Design review of a minibinder against an Imm41 family immunity protein

The target is an Imm41 family immunity protein from Moraxellaceae, or possibly one domain of it.

Target sequence: MVDIEYNECNEIFFGIDSFNYFLEEENLWNVEKYWKLEYFLIKLCANLEDEQVLHRELVANLYYLSFSINNLINSHKDTSDFYEIKNFNEDEADYCRDRLNYIMRILWGRIPFNSHDYMITSNPLIQKELNLSK

Starting binder sequence: GITWLDDNTLYERKRPTDTPPLVLDKLFKAVGAKPSPEEFAKAYAVLEAANDAAEEQDIDDYDIYLTKDDDGDYTLTVDVDGEDFDVTLDLD

Folding the sequences together gives this model.
Amino acid sequence: MVDIEYNECNEIFFGIDSFNYFLEEENLWNVEKYWKLEYFLIKLCANLEDEQVLHRELVANLYYLSFSINNLINSHKDTSDFYEIKNFNEDEADYCRDRLNYIMRILWGRIPFNSHDYMITSNPLIQKELNLSK
Amino acid sequence: GITWLDDNTLYERKRPTDTPPLVLDKLFKAVGAKPSPEEFAKAYAVLEAANDAAEEQDIDDYDIYLTKDDDGDYTLTVDVDGEDFDVTLDLD
């Protein structure tokens, strides 16, 4: 039960095709992979909507995911740090970070999940789903 | 960046690094709008059609306008090298 969800999450969050792998290991900002990560997180929010208890390893991985993205963006912006992200666009990164933080609030249950939320429906992969159902 | 051309017309030049949701968010924030999912989908579809046209022609910079008419409706226009993609939006 939980092992299946954990294994799928771990590959999506940190696998070699993931947004975080490219950011951490290749120092490369890939916004298309960010949208895929966010799409998965949105689906996770929907699946966990009524859950009162989360698997500890899932929580640890979600924490690290969010912490790592925020920390690396901050390191790039810090002129006293030699870390540099390739293909970096500051406005885009700030926008994605704000979105990620909002999605995480839904995931932790601070905000209820709403499939009509502008922040959810504006995800490009959600948009493709909505257009196909028309 | 985003610029007011007059009291009713907002302008933005899309760059290759700008993601479509960010482009639209900047425009809607500037006019103080929160579109419904249906209105956002209309705007997104126009931008996607414009992006497809631009990609086919190897064009990676184009003009985007958001114009308020006398009735208070907005029209999103994307001009890709003279080809216009537009939609009227109800942003109330």
């Amino acid at each position: 039960m939980v092992d299946i969800e954990y294994n799928e999450c771990n590959e999506i969050f940190f696998g070699i095709d993931s947004f975080n792998y490219f950011l951490e290991e290749e120092n490369l900002w890939n916004v298309e992979k960010y949208w895929k990560l966010e799409y998965f997180l949105i689906k996770l929010c929907a699946n966990l909507e009524d859950e009162q208890v989360l698997h500890r390893e899932l929580v640890a991985n979600l924490y690290y995911l969010s912490f790592s993205i925020n920390n690396l963006i901050n390191s790039h912006k810090d002129t006293s740090d030699f870390y540099e992200i390739k293909n970096f666009n500051e406005d885009e990164a700030d926008y994605c970070r704000d979105r990620l933080n909002y999605i995480m609030r839904i995931l932790w249950g601070r905000i209820p999940f709403n499939s009509h939320d502008y922040m959810i429906t504006s995800n490009p992969l959600i948009q493709k789903e909505l257009n196909l159902s028309k | 960046g985003i610029t007011w051309l007059d009291d009713n017309t907002l302008y933005e030049r899309k760059r290759p690094t700008d993601t479509p949701p960010l482009v639209l968010d900047k425009l809607f924030k500037a006019v103080g709008a929160k579109p419904s999912p249906e209105e956002f989908a209309k705007a997104y579809a126009v931008l996607e059609a414009a992006n497809d046209a631009a990609e086919e022609q190897d064009i990676d910079d184009y003009d985007i306008y958001l114009t308020k008419d006398d009735d208070g409706d907005y029209t999103l226009t994307v001009d890709v090298d003279g080809e216009d993609f537009d939609v009227t939006l109800d942003l109330d």

All structures and binding effects described here are computed predictions, not measurements.

The first candidate carries T19V, which is predicted to leave the binder holding the target less tightly than the starting design. In a binder loop, T19 rests against target V31 and E92 and hydrogen-bonds to target W35. Valine is similar in size but has no hydroxyl, and it keeps only the E92 contact, suggesting that the hydroxyl helps seat the loop. The starting design remains the baseline.

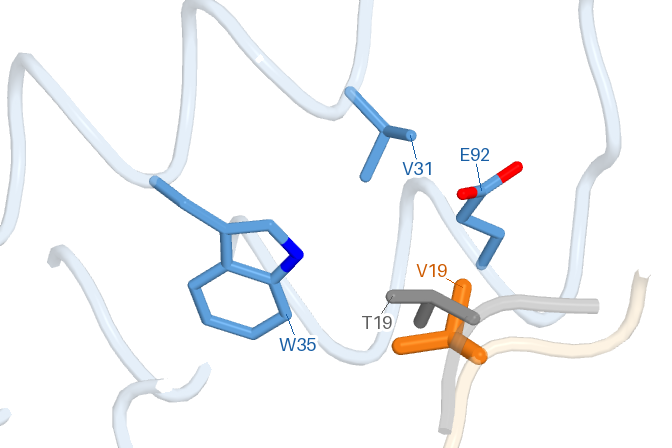
T19V beside target V31, W35 and E92, with the old side chain in gray, the new one in orange and target residues in blue. These views use one predicted model apiece and draw its polar contacts as dashes; some don't hold up in repeat predictions, and the text doesn't count them.

For L22I, the prediction amounts to a setback. L22, in the binder's first helix, lies against target D91, E92 and Y95, whereas the isoleucine variant cannot be placed reliably on the target. Branching next to the backbone may suit this helical site poorly. The edit is dropped.

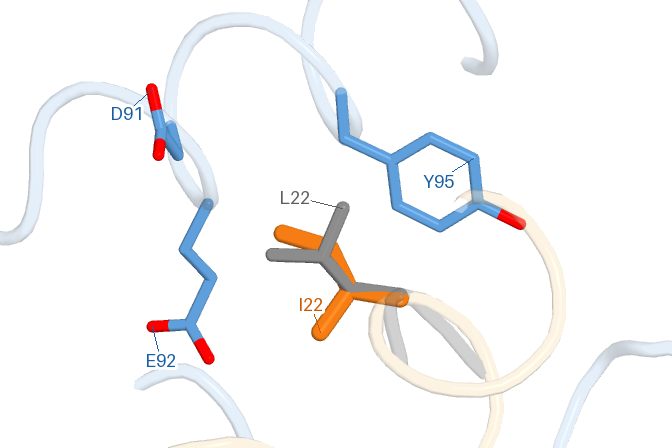
L22I with target D91, E92 and Y95.

The mutant combining L22Y, P37V and F40Y shows greatly enhanced binding in the model. Each new side chain keeps its predecessor's partners: binder Y22 meets target D91, E92 and Y95, while in the second helix V37 meets target H116 and T121, and Y40 meets target Y118, S122 and Q127. Binder D18 gains a hydrogen bond to target N89, though it also approaches the like charge of target E92, and binder K26 loses its salt bridge to target D91.

The tyrosines may suit these partly polar patches by pairing a broad ring with a hydroxyl, but no single edit can be credited. All three go forward as the new baseline.

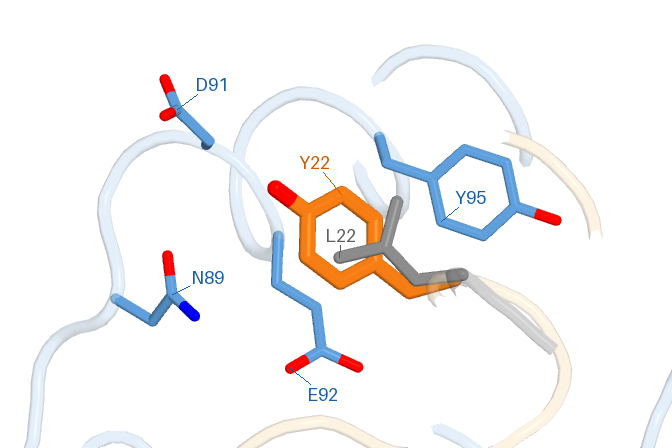
L22Y with target N89, D91, E92 and Y95.

On D25R, the computed call is far worse. In the first helix, binder D25 leans on target Y95 and hydrogen-bonds to target Y118. Arginine still reaches Y95 but loses the bond, and binder P21 loses both its packing and its backbone hydrogen bond with target Y95. A short hydrogen-bond acceptor seems to fit between these tyrosines much better than a long, positive side chain.

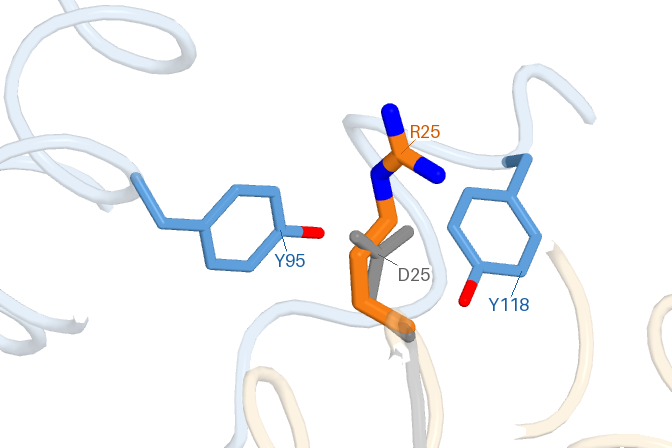
D25R with target Y95 and Y118.

Applied to the baseline, A41S is predicted to be highly detrimental to binding. Binder A41, in the second helix, only grazes target Q127 and K134, and serine adds a hydrogen bond to Q127. However, the binder's loop rearranges: despite some new contacts there, D18 loses its bond to target N89 and T19 its bond to target W35. That change may outweigh the added bond, though its link to the serine is unclear.

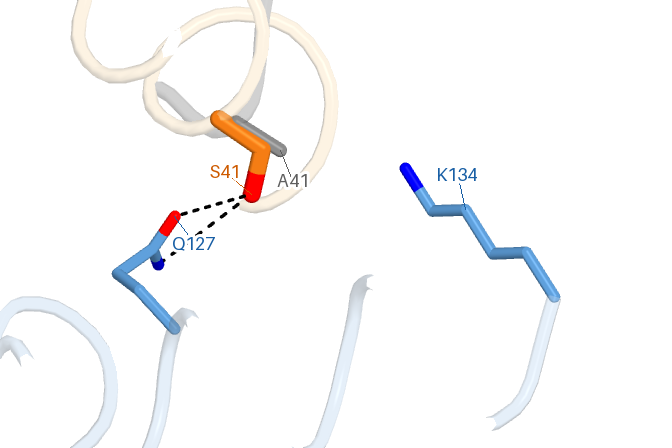
A41S with target Q127 and K134.

Y44F probably loosens binding, according to the model. Phenylalanine sits against target P124 and Q127 just as binder Y44 does in the second helix, so the local contacts do not explain why the hydroxyl matters. Binder D18 and T19 rearrange as they do with A41S, which may contribute. The baseline keeps its tyrosine.

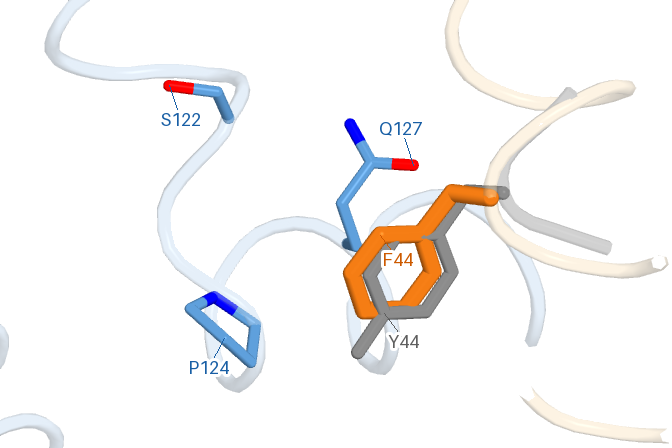
Y44F with target S122, P124 and Q127.

Taken together, R15T, Y22N and Y40H are a large predicted setback. Binder loop position 15 loses its faint contact with target N89. Binder N22 hydrogen-bonds to target D91 and E92 while still touching Y95, binder H40 keeps its packing and adds a bond to target Q127, and the salt bridge from binder K26 returns. Extra polar contacts may be a poor trade for large rings, since those groups must first give up water, but the edits cannot be separated here.

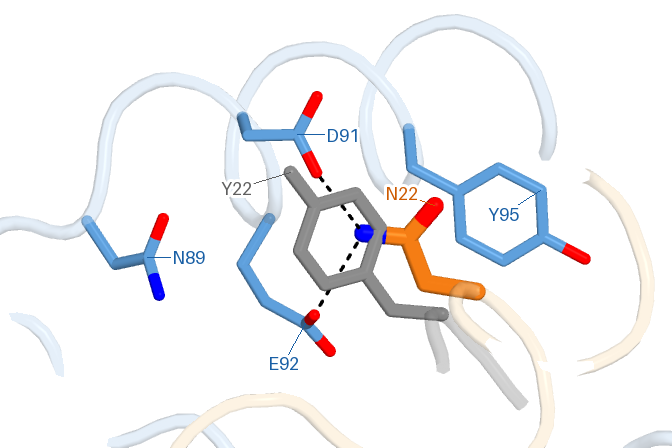
Y22N with target N89, D91, E92 and Y95.

In the P21L mutant, modelled binding is sharply diminished. Binder P21, in the first helix, nestles among target W35, Y95 and P124, with a backbone hydrogen bond to Y95. Leucine yields no dependable bound structure. A compact, rigid proline plausibly fits against these rings in a way that a longer, flexible side chain cannot.

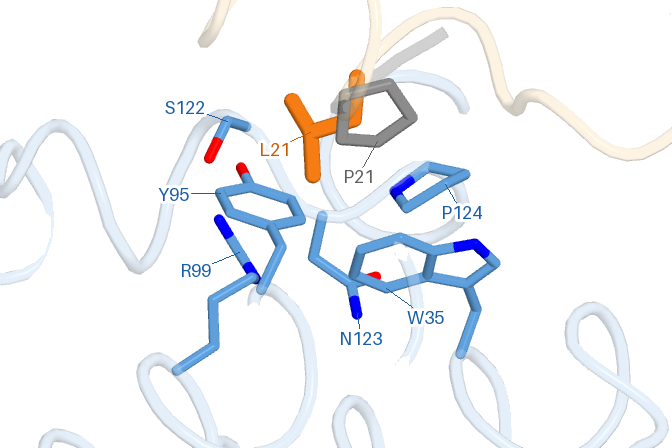
P21L, laid onto the earlier design's pose, with target W35, Y95 and P124 among the residues drawn.

For K34T, the computed call is better. Binder K34, in the loop between the helices, has no lasting contact with the target, whereas threonine settles against target Y118. The shorter, less mobile side chain probably extends the packing around a ring already met by binder D25, P35 and Y40. K34T joins the baseline.

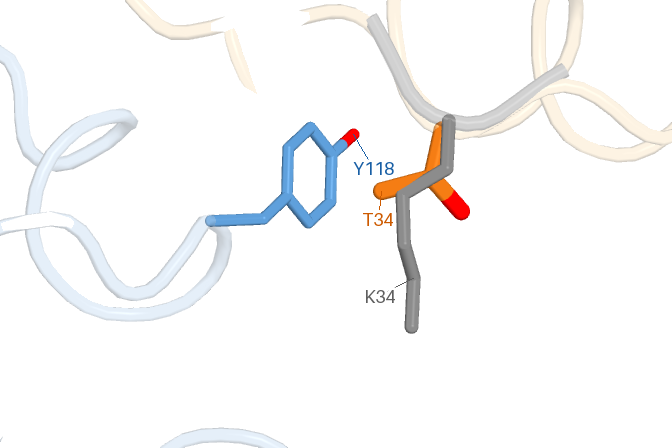
K34T with target Y118.

Applied to this new baseline, R15K, T19I and Y22N are predicted to harm binding severely. The candidate has no trustworthy placement, so its contacts cannot be read. It removes both the binder T19 hydroxyl, which now bonds to target W35 and E92, and the binder Y22 ring beside target Y95. Either loss would fit earlier results, and R15K may also contribute.

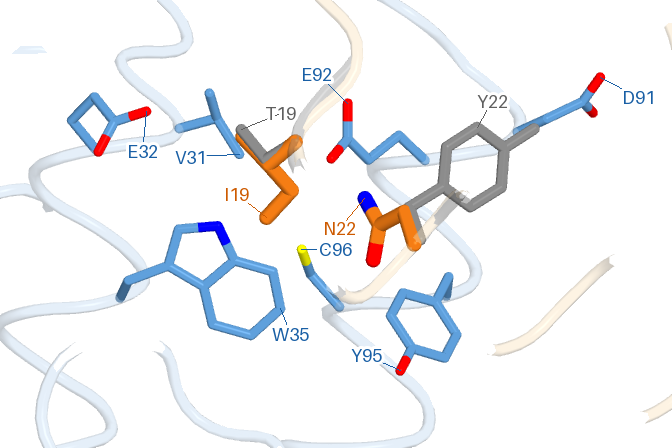
T19I and Y22N, laid onto the earlier design's pose, near target V31, W35, D91, E92 and Y95.

Y22R, D25F and F28W together are expected to leave the binder attached far less tightly. In the baseline's first helix, Y22 and D25 both meet target Y95, and F28 brushes target Y118. None of the replacements holds a stable contact. The binder shifts on the target, its T19 losing the bond to target W35 and its P21 the packing on target Y95. The bulkier helix face apparently no longer matches the site.

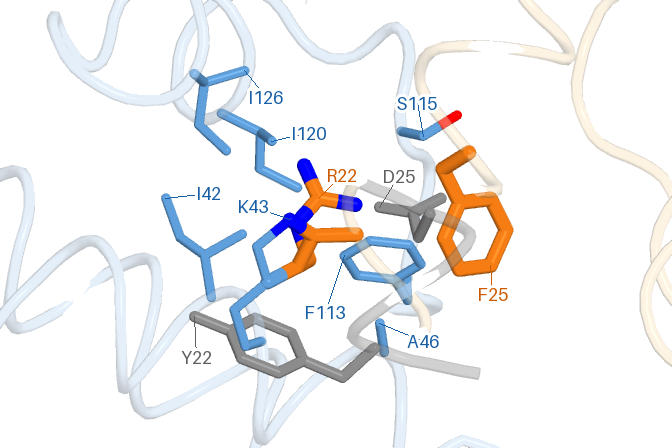
Y22R and D25F, with the old binder laid onto the new pose, near target I42, K43, F113 and I120.

The modelled verdict on V37S is a major setback. Binder V37 covers target H116 and T121, while serine leaves them and hydrogen-bonds to target Q127. Binder K14 and T17 gain polar contacts with target E92, but binder D18 and T19 lose their bonds to target N89 and W35, respectively. Since the starting proline covers the same patch as valine, the site appears to prefer a small nonpolar group.

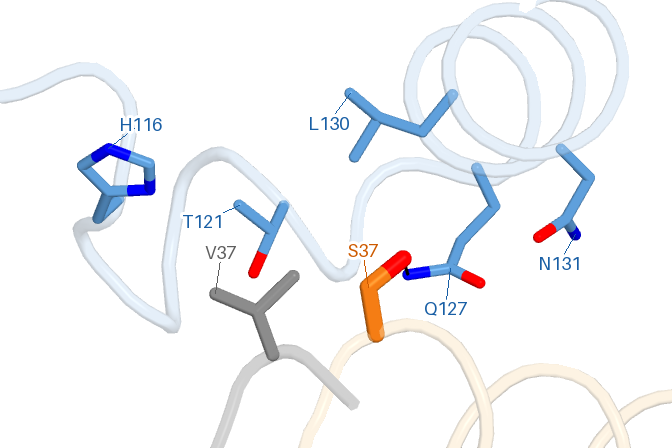
V37S with target H116, T121, Q127, L130 and N131.

The mutant with T19P, F28R and Y40W has much diminished predicted binding, and no reliable complex emerges. Proline removes the hydroxyl and backbone NH from a binder position that bonds to target W35 and E92. Arginine brings charge, and tryptophan bulk, to positions near target Y118. Any of these could be responsible.

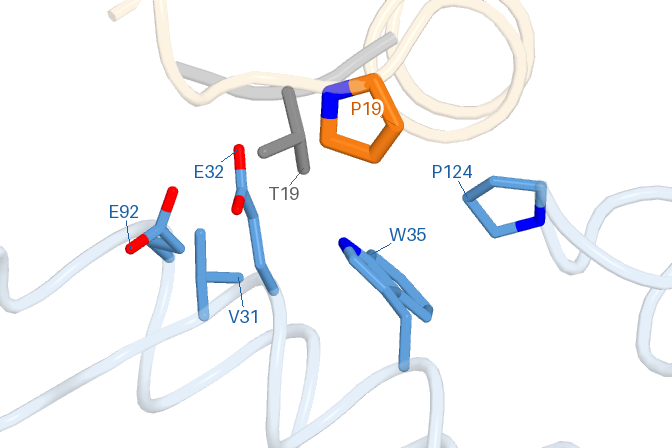
T19P with target V31, E32, W35, E92 and P124.

On F28Q, the predicted call is far worse. Glutamine makes fuller contact with target Y118 than binder F28 does, and binder T17 gains a hydrogen bond to target N89, yet binder P21 stops packing against target Y95. The phenylalanine may support the binder's own fold and so position the first helix, although the interface contacts cannot establish that.

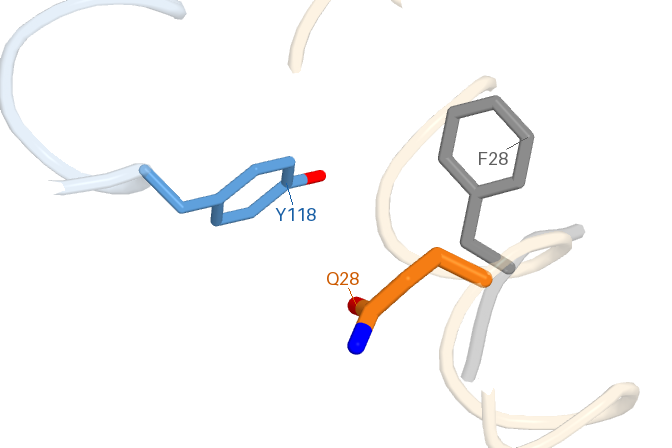
F28Q with target Y118.

Applied together, D18S, T19S and Y44F are predicted to be detrimental to binding. Binder S18 removes the like charge near target E92 but forfeits the bond to target N89. Binder S19 keeps the hydrogen bonds to target W35 and E92 but loses touch with V31, probably for lack of threonine's methyl group. Binder F44 still meets target P124 and Q127. Because Y44F is unfavorable alone on the previous baseline, the serines' share is uncertain.

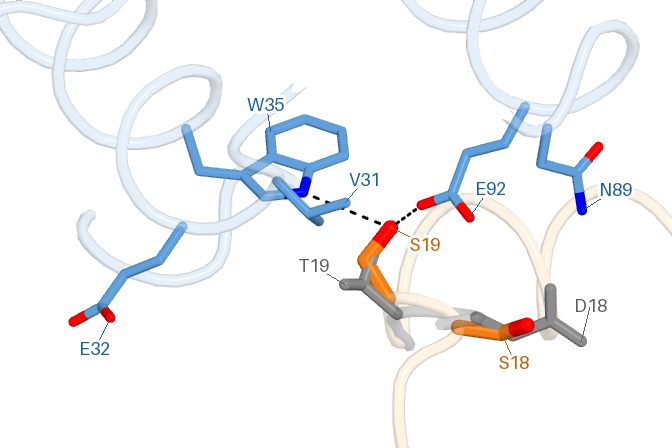
T19S and D18S with target V31, E32, W35, N89 and E92.

R15Q probably leaves the binder holding much less tightly, by the model's estimate. Binder R15 only skims target N89, and glutamine makes no persistent contact. Binder T19 also loses its packing on target V31 and its bond to target W35. So faint a direct contact hardly explains the drop, and arginine may instead help shape the loop.

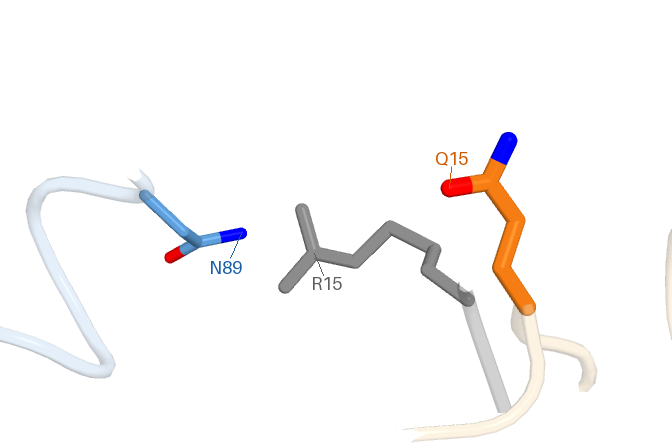
R15Q with target N89.

The best design overall is the baseline carrying L22Y, K34T, P37V and F40Y. It is predicted to bind far better than the starting design, and its interface is modelled with confidence.

Final binder sequence: GITWLDDNTLYERKRPTDTPPYVLDKLFKAVGATPSVEEYAKAYAVLEAANDAAEEQDIDDYDIYLTKDDDGDYTLTVDVDGEDFDVTLDLD

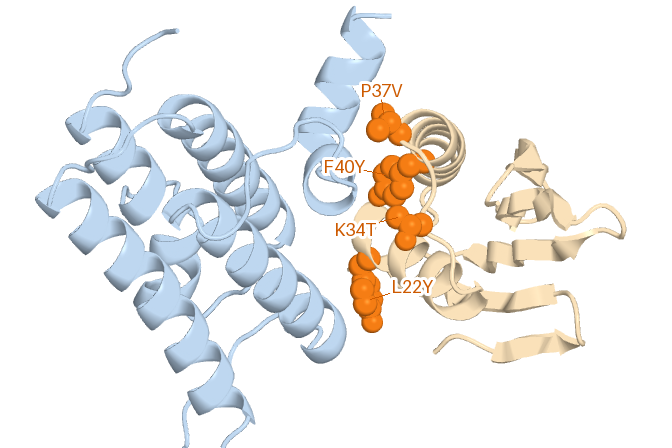
The whole final complex, with the target in pale blue, the binder in pale orange and the side chains that differ from the start as orange spheres.

The predictions favor a binder that fits closely around target W35, Y95 and Y118. In the binder's loop and first helix, that means threonine at 19 for both hydrogen bonding and packing, compact proline at 21, tyrosine at 22 against target D91, E92 and Y95, and a short acceptor, aspartate, at 25. Further along, they favor binder T34 and P35 against target Y118, a small nonpolar residue at 37 against target H116 and T121, and tyrosines at 40 and 44 around target Q127. The gain from binder Y22, V37 and Y40 is established only as a set.

The predictions also favor keeping binder R15, F28 and A41, although they scarcely reach the target. They argue against removing the hydroxyl at 19 or 44, putting bulky side chains at 21 or 25, and trading close packing for extra hydrogen bonds. Loss of the bond from binder T19 to target W35, or of binder P21's packing on target Y95, is a recurring sign of weaker predicted binding.